Mutating a minibinder against Rrp4

The target is Rrp4, an RNA-binding subunit of the exosome complex. The binding site combines loops and strands bearing several nonpolar side chains with a helical stretch, bordered by arginines and lysines.

Target sequence: MIKKEKEPITQEDSNEITSSDGKIENSKRDIVVPGEIIAKGEDFLPGEGTIRDGEEIVAVRYGLLDKSERLLKIIPMKGVYIPRKGNTIIGMVTDITLNGWFVDINSPYNSFLTIKECSAYVPRGRDLSDYYKVGDFLTAKVLALRGKVYDLTMKESKSLHKISDGLIIVVNPHAVPRIIGRGGSMIGMIKEETETNITVGQNGLIWIKGKEDDMEILAKDAIEFIAKKPFVDGLTESVKEFLEKRKNK

Starting sequence of the 70-residue minibinder: MSKKEIEKEMKEFIKLFKEVYGDDDDLDDDDKDFLMRLGFIQFIELMGGIKLYAKEFKKYFKLFKKLYNE

Predicted starting complex, target first:
């Protein structure tokens, strides 16, 4: 069995780079943790987040390994969403091209929505800004990475649409699992108690829409309360108490 | 936090993480490893972004990887 398999990554073994052509054999992984050896020899240069320790370059931070020619650096991942095919996200249109829209999905990767994948039929020659403008928010699903750009689609579900009302908030993506809860139980309770519709993007953007502004704000406050908690023990009960206290005010 | 409290929180986090980001049946080994590493980084951020020496990260990473793959 060779070290690129199921064994935990260790400092000594897992990310050794042996190629003379400057390629990095980071064991099919883009994410590194402190102490991992990410290169050996003098062919590579240590960038931000790495150090040279003898013949080795070692990660001293966790994050996304960025390989630019010979330079190895670590991009911080704190509060950053890394796209994955099938994720449902909320994004904001940032640019319009002849073939579609660039969309910011809270990620270090660009993402793009083509005309064919948008929610509408676009006749030939129509101005794309008539459909989505810079600054518009939309829901979409992430498709495959194509080069350095993730393709998006709004075709897979009727729920994928341009957002035009309600509240949009941003939380750290690491909070999304506990905001949703097992089987959707946490977000379901919040929706019920506040009588709101809530779409939780897997990228940390959340859309809240209800009949009453006060209830939209209550839902926002409950979600932000959850997002600030470091651990899940007793969280459901804490959120119920939070909601009850605020509703009885 | 005690070692047992950290392990308990890892287990709960992993359950929630997998429900949201999924262990899709058609994931290859590289995708599974990527998700496990992403989950670990997110868990470390929940611990308040605690700066740890490399040896401590190695210990927690080994434990997290073990629990994730159970």
């Amino acid at each position: 069995m060779i070290k690129k398999e199921k064994e935990p990554i260790t400092q000594e073994d897992s990310n050794e780079i042996t190629s003379s052509d400057g390629k990095i054999e980071n064991s099919k992984r883009d994410i590194v943790v402190p102490g991992e050896i990410i290169a050996k020899g003098e062919d590579f240069l240590p960038g931000e987040g790495t150090i040279r320790d003898g013949e080795e370059i070692v990660a001293v931070r966790y994050g996304l390994l960025d390989k630019s020619e010979r330079l190895l650096k670590i991009i911080p991942m704190k509060g950053v969403y890394i796209p994955r095919k099938g994720n449902t996200i909320i994004g904001m249109v940032t640019d319009i091209t002849l073939n579609g829209w660039f969309v910011d999905i809270n990620s270090p990767y660009n993402s793009f929505l083509t005309i064919k994948e948008c929610s509408a039929y676009v006749p030939r020659g129509r101005d794309l800004s008539d459909y989505y403008k810079v600054g518009d928010f939309l829901t979409a699903k992430v498709l495959a990475l194509r080069g350095k750009v993730y393709d998006l689609t709004m075709k897979e579900s009727k729920s994928l649409h341009k957002i035009s009302d309600g509240l949009i908030i941003v939380v750290n993506p690491h909070a999304v699992p506990r905001i949703i809860g097992r089987g959707g139980s946490m977000i379901g309770m919040i929706k019920e108690e506040t009588e709101t519709n809530i779409t939780v993007g897997q990228n940390g953007l959340i859309w809240i829409k209800g009949k009453e502004d006060d209830m939209e704000i209550l839902a926002k406050d409950a979600i932000e309360f959850i997002a600030k908690k470091p651990f899940v023990d007793g969280l459901t009960e804490s959120v119920k108490e939070f909601l009850e206290k605020r509703k009885n005010k | 936090m005690s070692k047992k409290e950290i392990e308990k929180e890892m287990k709960e986090f992993i359950k929630l993480f997998k429900e949201v980001y999924g262990d899709d049946d058609d994931l290859d080994d590289d995708d599974k490893d990527f998700l496990m590493r992403l989950g670990f980084i997110q868990f470390i951020e929940l611990m308040g972004g605690i700066k740890l020496y490399a040896k401590e990260f190695k210990k927690y990473f080994k434990l997290f990887k073990k629990l994730y793959n159970e």

Every structure and every effect on binding described here is predicted by computation, not measured. Each variant is made from the working design, the best so far, and compared with it. All mutations are in the binder.

Q: Binder K58, in helix 3, has no lasting contact with the target. What does K58Y do?

A: Predicted binding is improved, and K58Y enters the working design. The tyrosine rests against target V33 and E36, although binder I41 loses contact with target I31. A broad ring probably covers this loop better than a flexible lysine does.

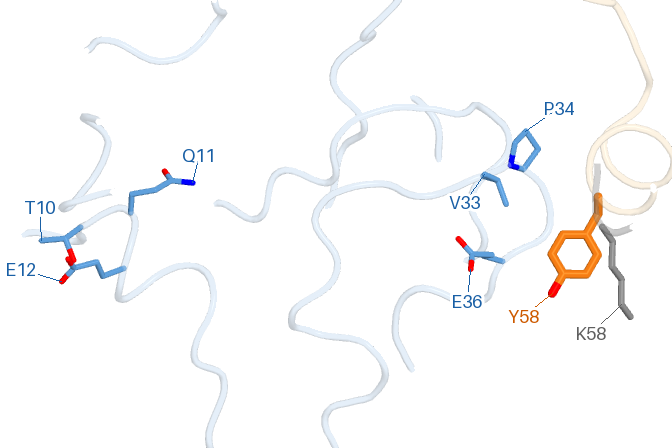
K58Y near target V33, P34 and E36, with the old side chain gray, the new one orange and target residues blue. In every panel, a dashed line is a polar contact in that particular model; the text counts only contacts that most of the models share.

Q: Binder K15, in helix 1, grazes target R182. How does reversing its charge with K15E turn out?

A: Predicted binding is unchanged, so K15 stays. The new glutamate forms a salt bridge with target R182, while binder E19 loses its own. An ion pair here may be worth little, since water competes for the charges.

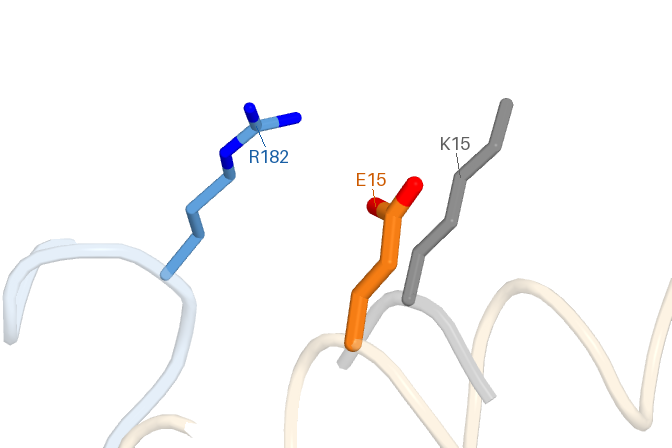
K15E beside target R182.

Q: Binder F17 brushes target P177, and binder F57 lies against target P34 and Y62. What follows from F17Y/F57L?

A: The variant is about level by the score and is set aside. Binder Y17 makes no stable contact, and the smaller L57 keeps target P34 but not Y62. This suggests that position 57 can manage without a ring.

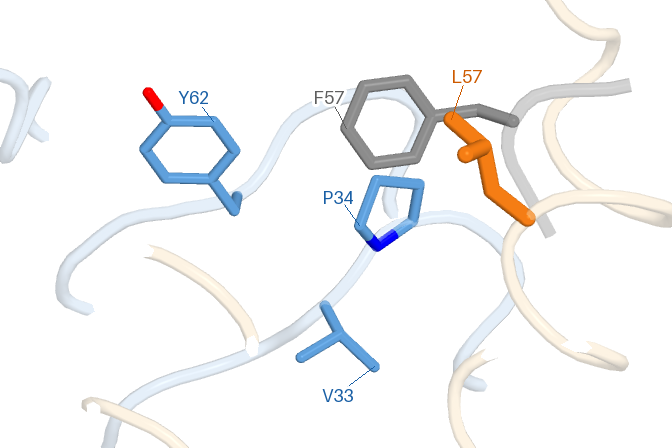
F57L with target V33, P34 and Y62.

Q: Binder V20 sits against target P177 and I180, and binder Q42 against target H174. How does V20M/Q42W fare?

A: It leaves predicted binding unchanged and is not kept. The methionine meets the same partners as the valine, and the tryptophan reaches target P173 as well as H174. The target's helical stretch seems to accept this added bulk without rewarding it.

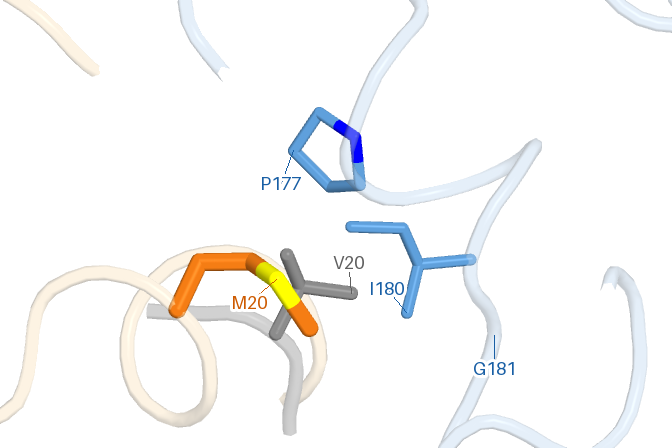
V20M with target P177, I180 and G181.

Q: Binder A54, in helix 3, touches target P34. What is the effect of A54Y?

A: This variant is superior by the score and becomes the working design. The tyrosine spans target P34, G35, I51, V58 and V60. Its ring probably buries a largely nonpolar patch, where loop meets strands, that alanine is too short to cover.

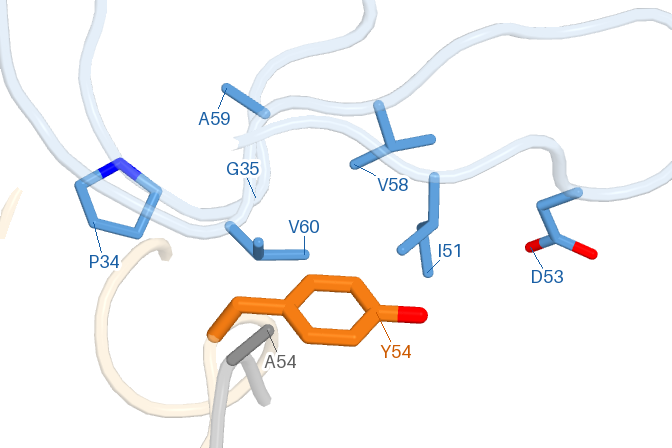
A54Y with target P34, G35, I51, V58 and V60.

Q: In binder helix 2, D33 forms a salt bridge with target K6, and Q42 touches target H174. Binder E45 lies along target K78 and hydrogen-bonds to target Y62, H174 and the G79 backbone. What happens with D33P/Q42F/E45F?

A: Predicted binding is reduced, and the working design stands. Binder F42 touches target P173 and H174, and binder F45 touches target Y62 and H174, but the salt bridge and the glutamate's hydrogen bonds are gone. Losing that polar network is a plausible cause, and proline may also strain the helix; the three mutations cannot be judged separately here.

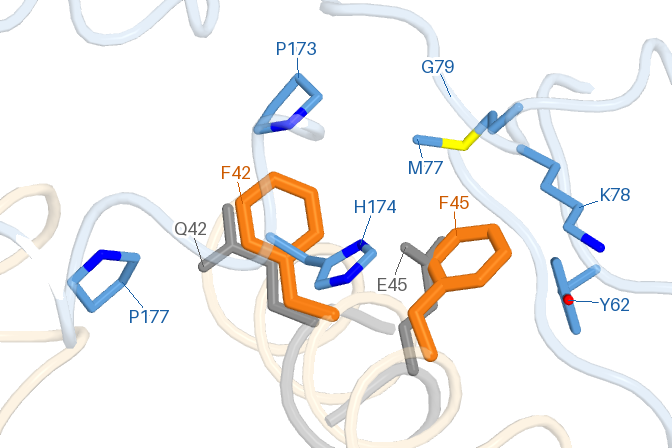
E45F and Q42F with target Y62, K78, G79, P173 and H174.

Q: Binder Q42 leans on target H174. What does Q42M do alone?

A: There is no real change in predicted binding, so the variant is not adopted. Methionine also leans on target H174, which gains a hydrogen bond from the backbone of binder L46 and loses one from binder E45. Position 42 appears tolerant of different side chains.

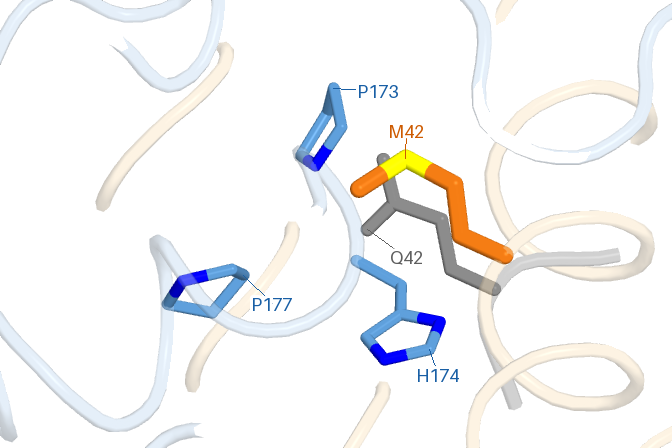
Q42M with target P173, H174 and P177.

Q: Binder D31, in helix 2, makes only glancing contact with target K28 and R84. How does D31W compare?

A: It is inferior by the score, and D31 is retained. The tryptophan finds no lasting partner. An acid probably suits these basic surroundings better than a large, exposed ring, although the faint original contacts do not settle the cause.

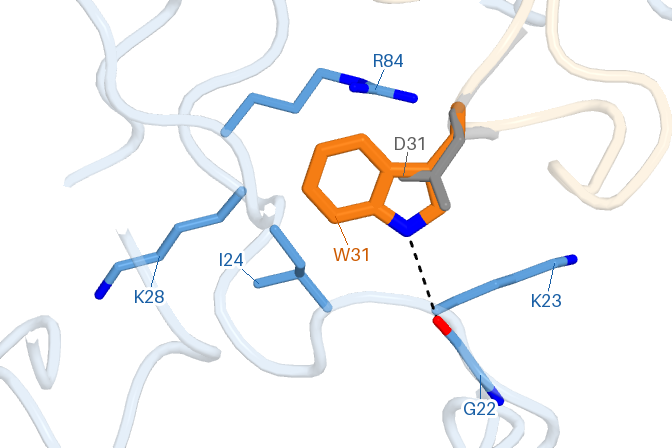
D31W with target I24, K28 and R84 among its neighbours.

Q: Binder F17 now has no stable contact, binder L35 rests on target R84, and binder Q42 on target H174. What comes of F17Y/L35Y/Q42M?

A: Predicted binding is improved, and all three mutations are carried forward. Binder Y35 still rests on target R84 and adds a hydrogen bond to the backbone of target P83. Binder Y17 has no partner, M42 stays on target H174, and binder Y21 gains hydrogen bonds to target N87 and P173. The added hydrogen bonds may explain the gain, but L35Y is not tested alone and cannot take sole credit.

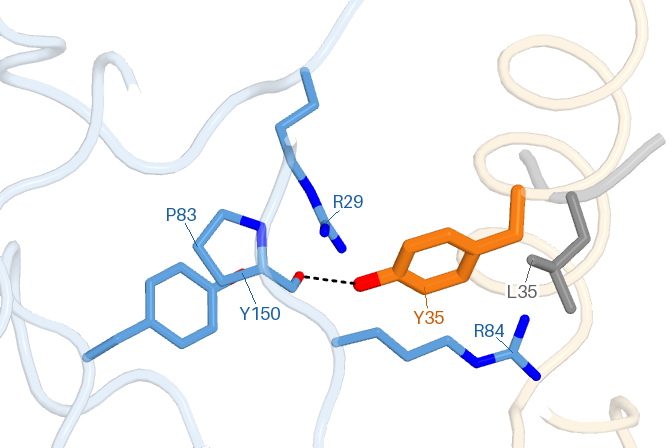
L35Y with target R29, P83, R84 and Y150.

Q: Binder S2, near the amino terminus, makes no regular contact with Rrp4. What does S2T do?

A: Predicted binding is unchanged, and serine stays. Threonine makes no contact either, so this position probably lies outside the interface.

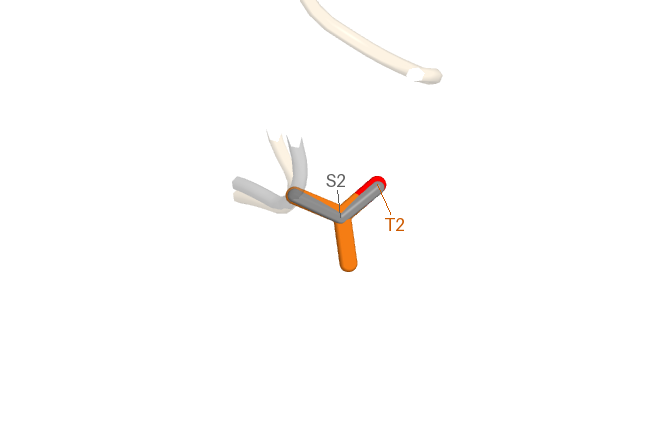
S2T, with no target residue near enough to draw.

Q: Binder F34 lies against target R29, I31 and I82, while binder Y53, in a loop, has no settled partner. How does F34L/Y53D perform?

A: By the score it is superior, and both mutations join the working design. The leucine keeps target R29 and I31 but gives up I82, and the aspartate has no lasting contact. Elsewhere, binder K15 no longer sits close to the like charge of target R182. These contacts do not clearly explain the gain or show which mutation matters.

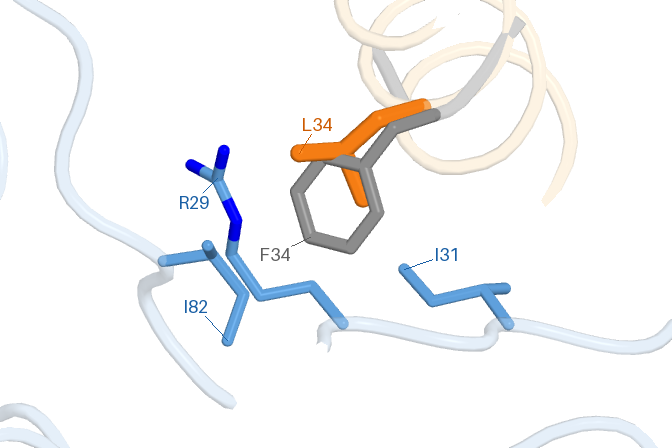
F34L with target R29, I31 and I82.

Q: Binder D24, in a loop, forms a salt bridge with target R84, and binder F57 touches target P34. What is the result of D24L/F57L?

A: Predicted binding stays about the same, and neither mutation is kept. Binder L24 merely brushes target R84, while binder L57 holds on to target P34. The salt bridge seems dispensable, at least in this combination.

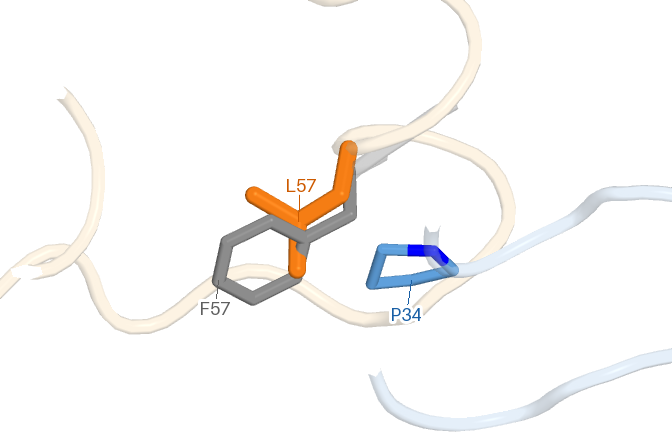
F57L beside target P34.

Q: Binder M10, in helix 1, has no stable contact, while binder D24 and F57 meet target R84 and P34 respectively. What about M10L/D24L/F57L?

A: The variant is roughly even by the score, leaving the working design as it is. Binder L10 finds no partner, and the other two leucines behave as before. Binder I44 gains contact with target P34 and Y62, apparently without net benefit.

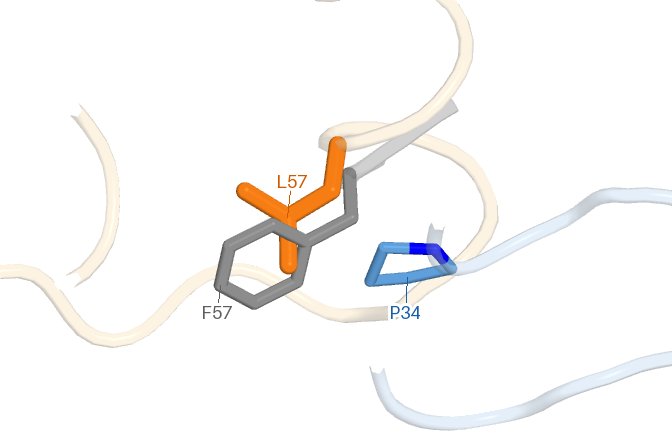
F57L in the triple variant, with target P34.

Q: Binder K15 lightly touches target R182. What does K15E do in the present working design?

A: Predicted binding is again unchanged, and K15 remains. The salt bridge to target R182 forms, this time with no contact lost elsewhere, which supports the inference that this ion pair adds little.

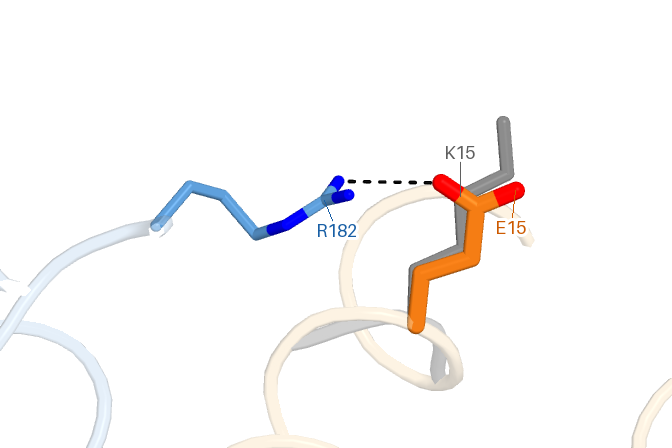
K15E with target R182.

Q: Binder G48, in the loop after helix 2, has no persistent contact with the target. How does G48S turn out?

A: It makes no appreciable difference to predicted binding and is not adopted. The serine only skims target P230, probably too lightly to matter.

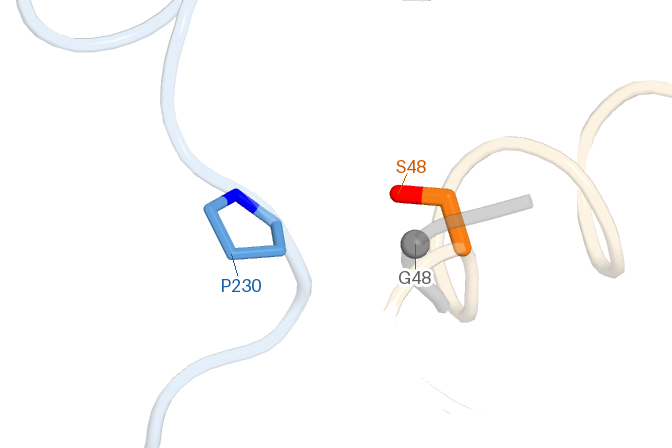
G48S near target P230.

The best design overall carries F17Y/F34L/L35Y/Q42M/Y53D/A54Y/K58Y. It is far superior to the starting design by the score, and its interface is predicted with confidence.

Final sequence: MSKKEIEKEMKEFIKLYKEVYGDDDDLDDDDKDLYMRLGFIMFIELMGGIKLDYKEFYKYFKLFKKLYNE

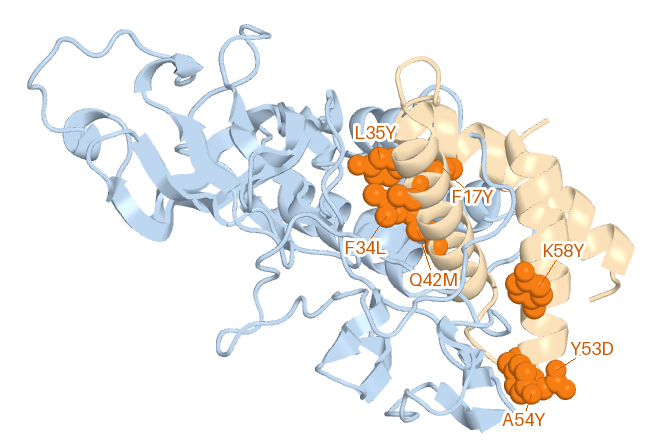
The final complex, with the target pale blue, the binder pale orange and side chains that differ from the start as orange spheres.

The predictions most clearly favor tyrosines at binder positions 54 and 58, covering target V33 to E36 and the adjoining I51, V58 and V60; each helps as a single mutation. Binder Y35, bonded to the target P83 backbone, is favored as part of a group. Nonpolar binder residues line the rest of the modelled interface: L34 and L38 on target I31, F40 and F61 on target V33, and L16 and V20 on target P177.

The predictions also favor keeping an acid at binder position 31, near target R29 and R84, and probably the glutamate at 45, with its hydrogen bonds to target Y62, G79 and H174. Binder positions 42 and 57 appear permissive, and an extra salt bridge to target R182 brings no predicted gain. The changes they argue against are tryptophan at binder position 31 and the combination of a proline in helix 2 with phenylalanines at 42 and 45.